Side-chain changes in a minibinder designed against a Rhodocyclales STAS/SEC14 domain-containing protein

Target sequence: MSHPPHGECKVYWCDQACFAVLQGSFNREGVLVMTATIQQAWRDAGQPTHWAHVMDLHQWQGGTESGFAASHDLLVWATSHGANAIIRIHTVGFLARVTENQGVFDGIEVPVITVSTREQAWEWLSANGFECEACKRLAAAGDCPVA

Starting binder sequence: GPLRLKVELESRDGDILTFKATDLDTGKEYEVKVNVSKDKPSVSMIAPEGDDEDKGIRVLLVFLEQKSPEIDKAFNA

The two are predicted to dock like this:
């Protein structure tokens, strides 16, 4: 059962953080495209064993149940490949709660942190042992990560 | 081409919002129920009989993109 991918994701790797900026609504196939993009960025970064998986969800608009299941699989892969923290940049709301109810974070044993802004994300990263100077420079310049 | 979807809130029963989503090119109608409770938030859809599964997914995704701000406001109220 295959469908055209839905949803957009821009990924960039800076120091010890992988920033994924999600836009729109995701089905399973859209999440798989995002997963492949993140996995390639991880390989390009030299397959690091200590990094943070950071998601900017301000423009994310939800997904299908199978999209949420695929998102869980991405987190399992990431935490098995050196992602030692997960950060959601997100306002607390309906979609954040639906994500939790869908079990996306079930069994994930690294810290899962929710913050409201990119600045808060890199403040947490700096305080918790993740280098992220490139993220700080982009935030200071007002630039969007990765086009 | 882009999906043209007209969405109308038809009723609210407690925390359950019931929307009618109409595909403006085909006239097909989809029922979307949104639970905005803090306990069990969810979205479910009933598609017309015989509808293409890919079409149902597209309708759901466009619905979410179109109505997410209103749903979030109701959830936070």
């Amino acid at each position: 059962m295959s469908h055209p991918p839905h949803g957009e994701c821009k990924v960039y790797w800076c120091d010890q953080a992988c920033f994924a900026v999600l836009q729109g609504s995701f089905n399973r196939e859209g999440v798989l495209v995002m997963t492949a993009t993140i996995q390639q960025a991880w390989r390009d970064a030299g397959q690091p064993t200590h990094w943070a998986h950071v998601m900017d969800l301000h423009q994310w608009q939800g997904g299908t149940e199978s999209g949420f299941a695929a998102s869980h699989d991405l987190l399992v892969w990431a935490t098995s490949h050196g992602a030692n923290a997960i950060i959601r940049i997100h306002t607390v709301g309906f979609l954040a709660r639906v994500t939790e109810n869908q079990g996306v974070f079930d069994g994930i044993e690294v810290p899962v942190i929710t913050v409201s802004t990119r600045e808060q994300a890199w403040e947490w990263l700096s305080a918790n042992g993740f280098e992220c100077e490139a993220c700080k420079r982009l935030a200071a310049a007002g630039d969007c990560p990765v086009a | 081409g882009p999906l043209r979807l007209k969405v109308e809130l038809e009723s609210r029963d407690g925390d359950i919002l019931t929307f009618k989503a109409t595909d403006l090119d085909t006239g097909k109608e989809y029922e979307v129920k949104v639970n905005v409770s803090k306990d069990k938030p969810s979205v479910s859809m009933i598609a017309p009989e015989g509808d293409d599964e890919d079409k149902g997914i597209r309708v759901l995704l466009v619905f979410l993109e179109q109505k997410s701000p209103e749903i979030d406001k109701a959830f936070n109220a």

The target was a STAS/SEC14 domain-containing protein from Rhodocyclales, or possibly one domain of it, and the binder had 77 residues. All structures and binding effects described here were computed, and none was measured. One part of the site comprised target loops bearing His3, His6, Ser25 to Asn27 and Gln61 to Thr64, which met Glu53, Asp54, Ile57, Leu61, Leu64, Glu65 and Ser68 of the binder's helix. The other was a target helix bearing Gly93, Phe94, Arg97 and Val98, which met binder Val34, Lys38, Pro41, Val43, Ile71, Asp72 and Phe75.

Each variant was made from and compared with the parent, meaning the best design up to that point. Residues belong to the binder unless assigned to the target.

1. Leu61Asn was predicted to impair binding severely. In the parent, this helix leucine lay against target His6, Ser25, Asn27, Gly63 and Thr64 and formed a backbone hydrogen bond with target Ser25. The variant could not be placed reliably on the target. A polar amide was probably a poor substitute for a hydrocarbon side chain where several loops converged.

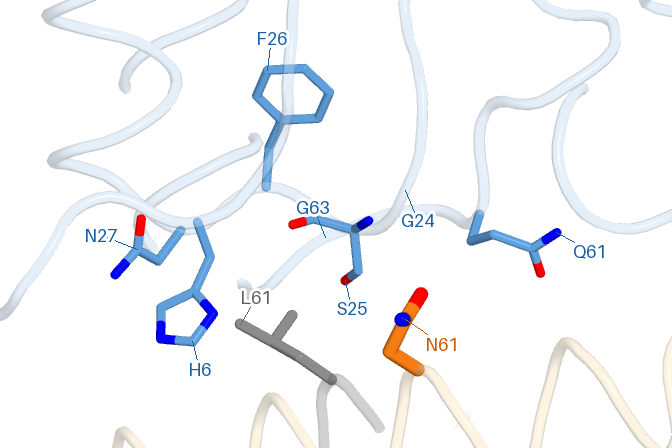
Leu61Asn with target His6, Gly24, Ser25, Phe26, Asn27, Gln61 and Gly63, with the old side chain in gray, the new one in orange and target residues in blue. Each close-up shows one of several predicted models, with close polar atoms joined by dashes; some don't hold up in repeat predictions, and the text doesn't count them.

2. Leu64Thr ranked far lower than the parent. Leu64, on the helix, had rested against target Gly63, and no dependable binding geometry emerged with threonine. Glycine leaves its backbone accessible to a partner, and the short, branched threonine may have been unable to reach across and cover it.

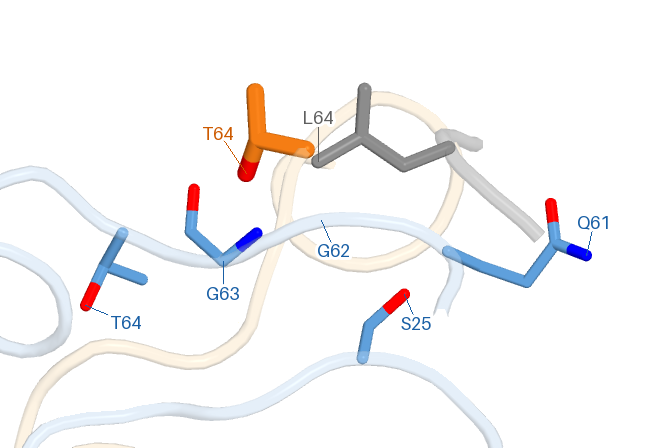
Leu64Thr, overlaid on the parent's pose, with target Ser25, Gln61, Gly62, Gly63 and Thr64.

3. Leu64Tyr scored far below the parent. The position of the binder again became uncertain, so no new contacts could be assigned. Because both a smaller and a larger residue fared badly, the space over target Gly63 appeared to suit the size and aliphatic character of leucine.

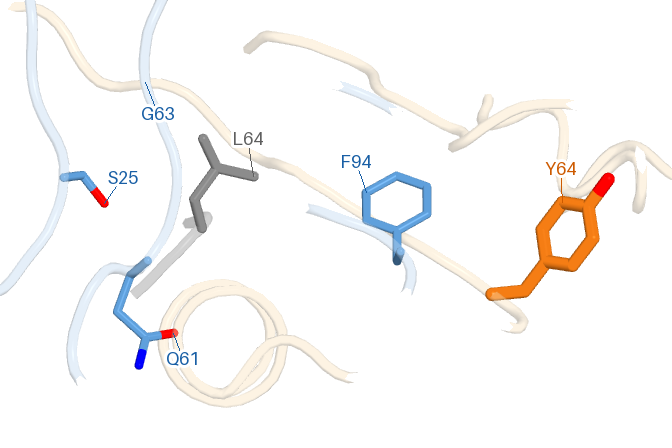
Leu64Tyr, superposed on the parent's pose, beside target Ser25, Gln61, Gly63 and Phe94.

4. Ile71Ser was predicted to be highly damaging. The isoleucine had extended from the helix onto target Phe94, whereas the serine variant gave no trustworthy complex. A small hydroxyl-bearing side chain presumably offered too little nonpolar surface to the aromatic ring.

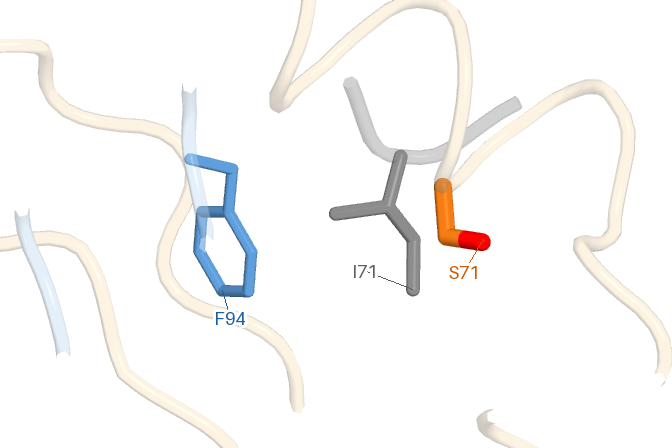
Ile71Ser, placed in the parent's pose, with target Phe94.

5. Gly56Ser ranked lower than the parent. Neither glycine nor serine at this helix position made a persistent contact with the target, so the interface did not explain the result. The starting design remained the parent.

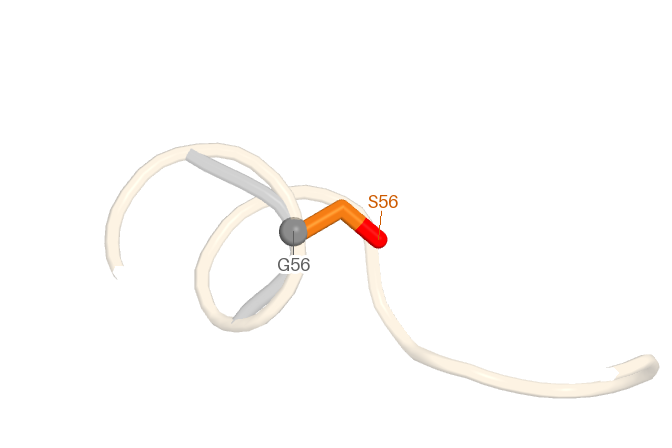
Gly56Ser, with no target residue near enough to be drawn.

6. Leu60Phe was predicted to improve binding and was carried forward. At this helix position, leucine had grazed target Thr64, and phenylalanine made similarly marginal contact with target Gly63. The broader ring may have covered the edge of that loop better, although such light contacts did not establish a cause.

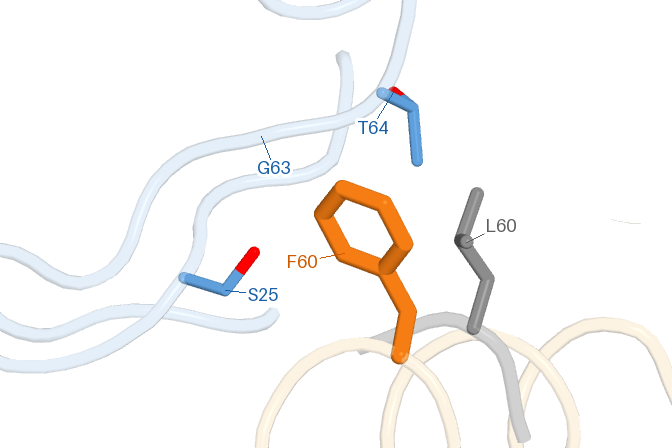
Leu60Phe with target Ser25, Gly63 and Thr64.

7. Val34Ala/Pro41Ala scored above the parent, and both changes were kept. Val34, on the third strand, had touched target Phe94, whereas Ala34 had no consistent target contact. In the following loop, Pro41 had contacted target Phe94, Arg97 and Val98; Ala41 retained the first two and gained a backbone hydrogen bond to target Asn101. Replacing proline frees a backbone NH and relaxes the chain, which could account for that bond, but neither change was tested alone.

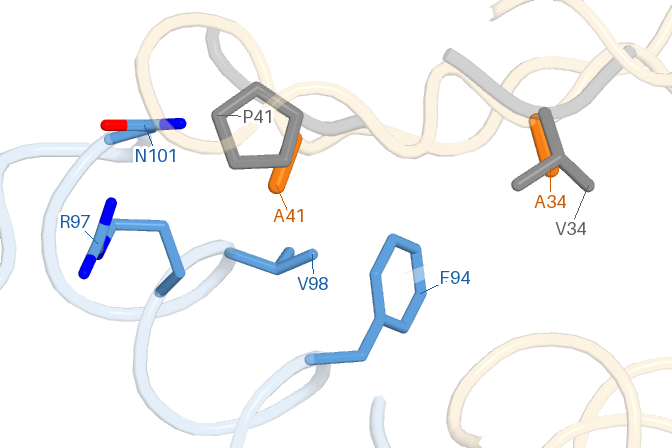
Val34Ala/Pro41Ala with target Phe94, Arg97, Val98 and Asn101.

8. Phe75Asn was predicted to weaken binding greatly. Phe75, near the end of the helix, had covered target Gly93, Phe94 and Arg97, while asparagine only brushed target Phe94. The Lys38 backbone hydrogen bond to target Arg97 and the packing of Asp72 against target Phe94 also disappeared. The large ring therefore seemed to help seat neighboring parts of the binder on the target helix.

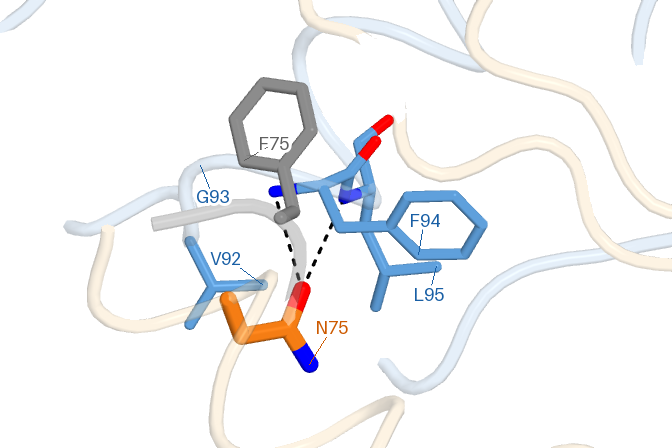
Phe75Asn, with the parent overlaid on the variant's pose, near target Val92, Gly93, Phe94 and Leu95.

9. Leu64Pro ranked far lower than the parent. The leucine had by now contacted both Gly62 and Gly63 of the target, and with proline the binding mode was unresolved. As with threonine and tyrosine, the fit over these glycines was probably lost, and proline may also have distorted the binder's helix.

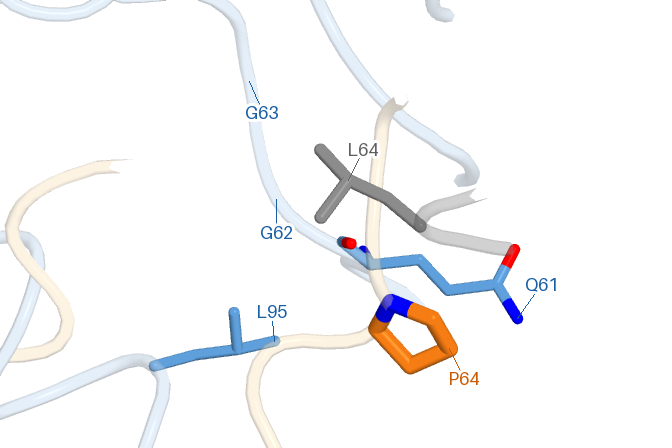
Leu64Pro, overlaid on the parent's pose, with target Gln61, Gly62, Gly63 and Leu95.

10. Asp72Phe was predicted to impair binding. The helix aspartate had lain against target Val92 and Phe94 and formed a hydrogen bond with the backbone of the latter. Phenylalanine kept both packing contacts and reached target Leu95, but lacked the hydrogen bond. Backbone NH groups at the start of a helix are good partners for a carboxylate, and extra nonpolar contact apparently did not compensate.

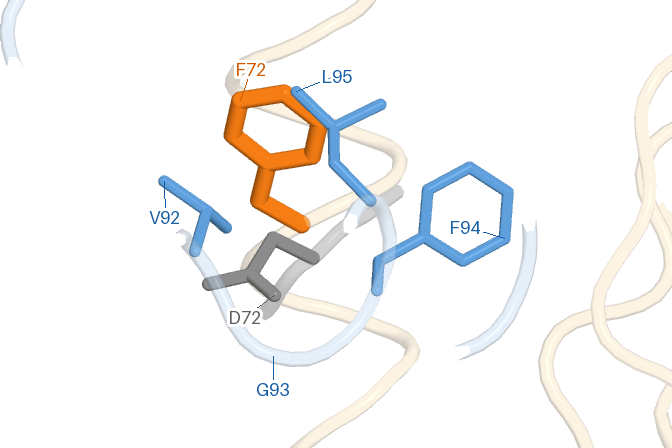
Asp72Phe beside target Val92, Gly93, Phe94 and Leu95.

11. Val43Arg scored far below the parent. Val43, on the fourth strand, had been one of the nonpolar residues around target Phe94, and the arginine variant had no reliable placement. A long, charged side chain was probably difficult to accommodate there, particularly with the positive charge of target Arg97 nearby.

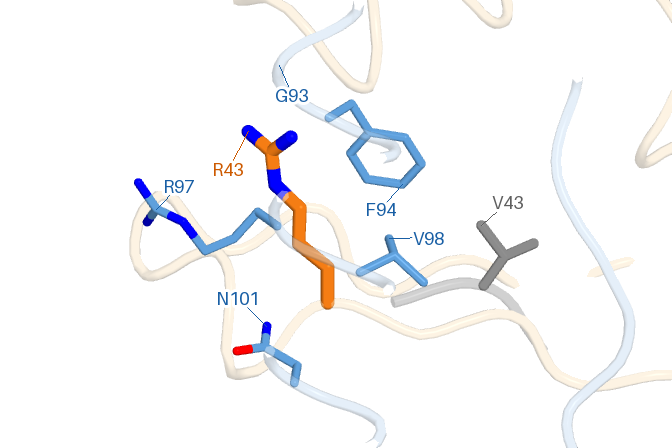
Val43Arg, superposed on the parent's pose, with target Gly93, Phe94, Arg97, Val98 and Asn101.

12. Val36Ser/Ile71His was predicted to be strongly damaging. Loop residue Val36 had only skimmed target Phe94, and serine lightly touched target Phe94 and Arg97. His71, unlike isoleucine, made no sustained contact with the target. Lys38 lost its backbone hydrogen bond to target Arg97, and Asp72 lost both its hydrogen bond and its packing with target Phe94. The result echoed Ile71Ser and suggested a need for nonpolar packing around that ring, although the two changes could not be separated.

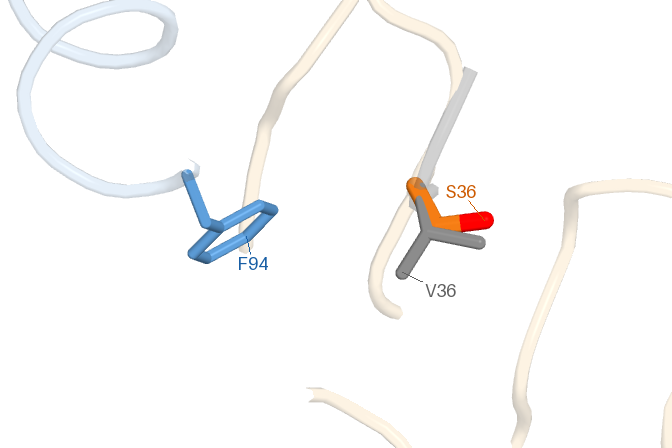
The Val36Ser change with target Phe94.

13. Glu53Thr was predicted to be tolerated, ranking about level with the parent, and was not adopted. Both residues, early in the helix, lay against target His3. That contact apparently required neither the length nor the negative charge of glutamate.

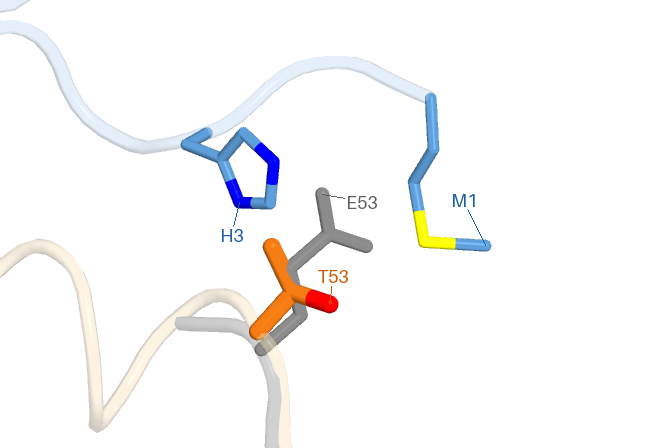
Glu53Thr with target Met1 and His3.

14. Glu53Asn/Phe60Ser ranked far lower than the parent. Glu53 had contacted target His3, and Phe60 in this parent rested on target Thor64; the variant's contacts were too uncertain to describe. The tolerance of threonine at position 53 and the earlier gain from Leu60Phe made loss of the ring the likelier cause, though this pair did not isolate it.

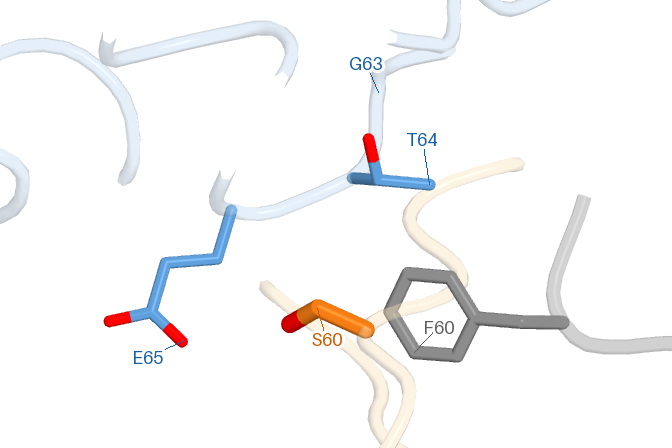
The Phe60Ser change, placed in the parent's pose, with target Gly63, Thr64 and Glu65.

15. Asp54Tyr was predicted to strengthen binding substantially, and the variant became the parent. The helix aspartate had engaged only target His3, through packing and a hydrogen bond. Tyrosine spread over target His3, Pro4 and His6 and formed its hydrogen bond with target His6 instead. An aromatic ring with a polar tip probably suited this segment, because histidine and proline offer rings to pack against and histidine can also pair with a hydroxyl.

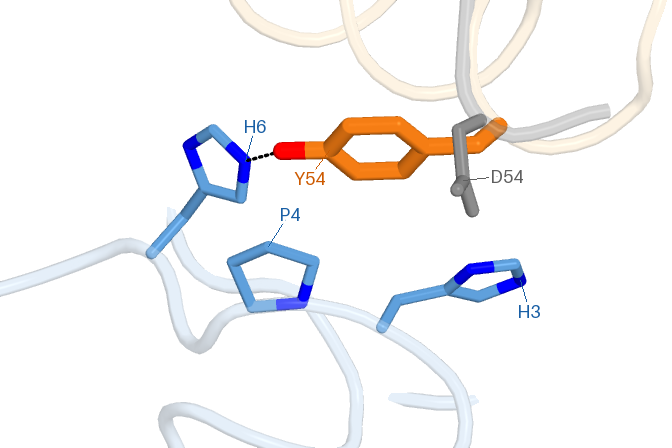
Asp54Tyr with target His3, Pro4 and His6.

16. Asp39Val/Glu65Ser was predicted to impair binding markedly. Loop residue Asp39 had made only glancing contact with target Arg97 and Asn101, whereas Glu65, on the helix, had hydrogen-bonded to target Ser25 and lain against target Ser25 and Gln61. The variant yielded no well-defined complex. Serine may have been too short to replace glutamate, but an effect of Asp39Val, or of removing two negative charges together, could not be excluded.

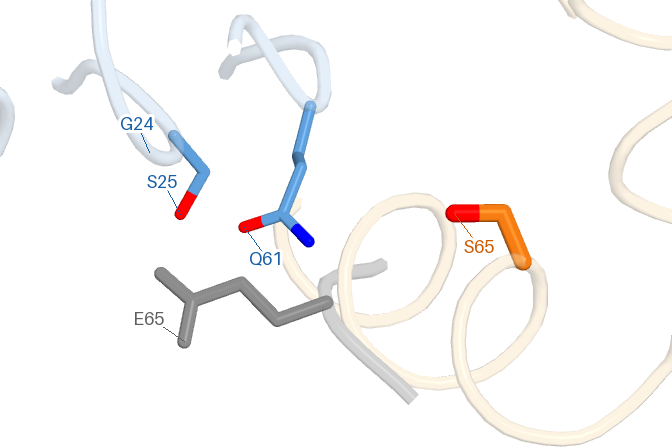
The Glu65Ser change, overlaid on the parent's pose, with target Gly24, Ser25 and Gln61.

17. Ala41Pro/Leu61Lys scored far below the parent. Ala41 had contacted target Phe94 and Arg97 and bonded through its backbone to target Asn101, while Leu61 had sat among target His6, Ser25, Phe26 and Thr64. The variant's orientation on the target was uncertain. Since proline had been compatible with the starting interface and Leu61Asn had been very unfavorable, a charge at position 61 was the more plausible main cause, although proline may have contributed.

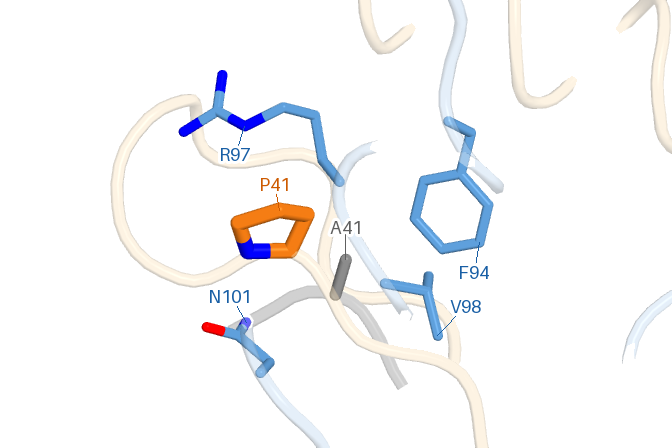
The Ala41Pro change with target Phe94, Arg97, Val98 and Asn101.

18. Glu53Phe was predicted to weaken binding sharply. In this parent Glu53 only grazed target His3, and phenylalanine found no stable target contact. The neighboring Tyr54 also lost its hydrogen bond to target His6. Given that the small threonine had been tolerated in an earlier parent, the bulky ring may have acted indirectly, by disturbing the fit of Tyr54 against the target's N-terminal segment.

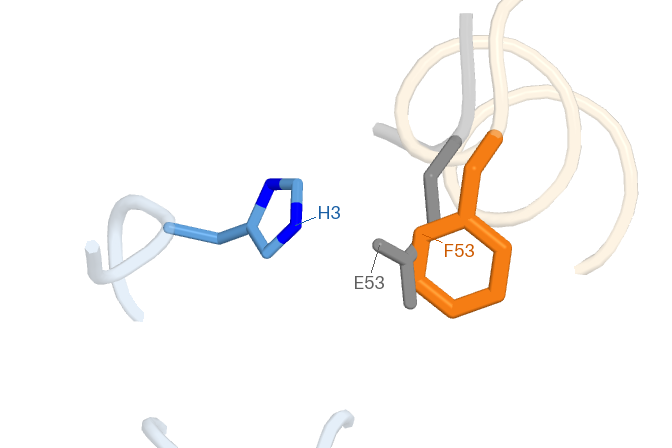
Glu53Phe with target His3.

The best design overall was variant 15, which carried Val34Ala/Pro41Ala/Asp54Tyr/Leu60Phe. It ranked far higher than the starting design, and its interface was predicted with confidence.

Final binder sequence: GPLRLKVELESRDGDILTFKATDLDTGKEYEVKANVSKDKASVSMIAPEGDDEYKGIRVFLVFLEQKSPEIDKAFNA

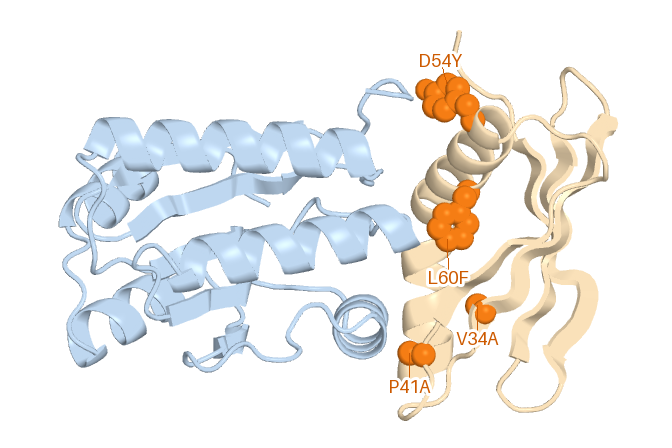
The whole final complex, with the target in pale blue, the binder in pale orange and side chains that differ from the start as orange spheres.

At the target helix, the predictions favored a nonpolar surround for target Phe94, built from compact aliphatic residues at positions 43 and 71 and a large ring at 75. Hydrogen bonds bordered this cluster, running from Asp72 to the backbone of target Gly93 and Phe94, and from the backbones of Lys38 and Ala41 to target Arg97 and Asn101, respectively. Alanines at 34 and 41 were favored as a pair.

At the target loops, the predictions favored leucine at 61 between target His6, Ser25, Phe26 and Thr64, leucine at 64 over target Gly63, and phenylalanine at 60 beside target Thor64. The largest predicted gain came from tyrosine at 54, which offered the target's His3 to His6 segment both a ring and a hydrogen bond. Glu65 supplied a polar partner for target Ser25, although it was never changed alone.

The predictions disfavored polar or charged replacements at 43, 61, 71 and 75, a smaller, larger or helix-breaking residue at 64, serine in place of Gly56, and a bulky ring at 53 next to Tyr54. They also weighed against trading the hydrogen bonding of Asp72 for more hydrophobic contact.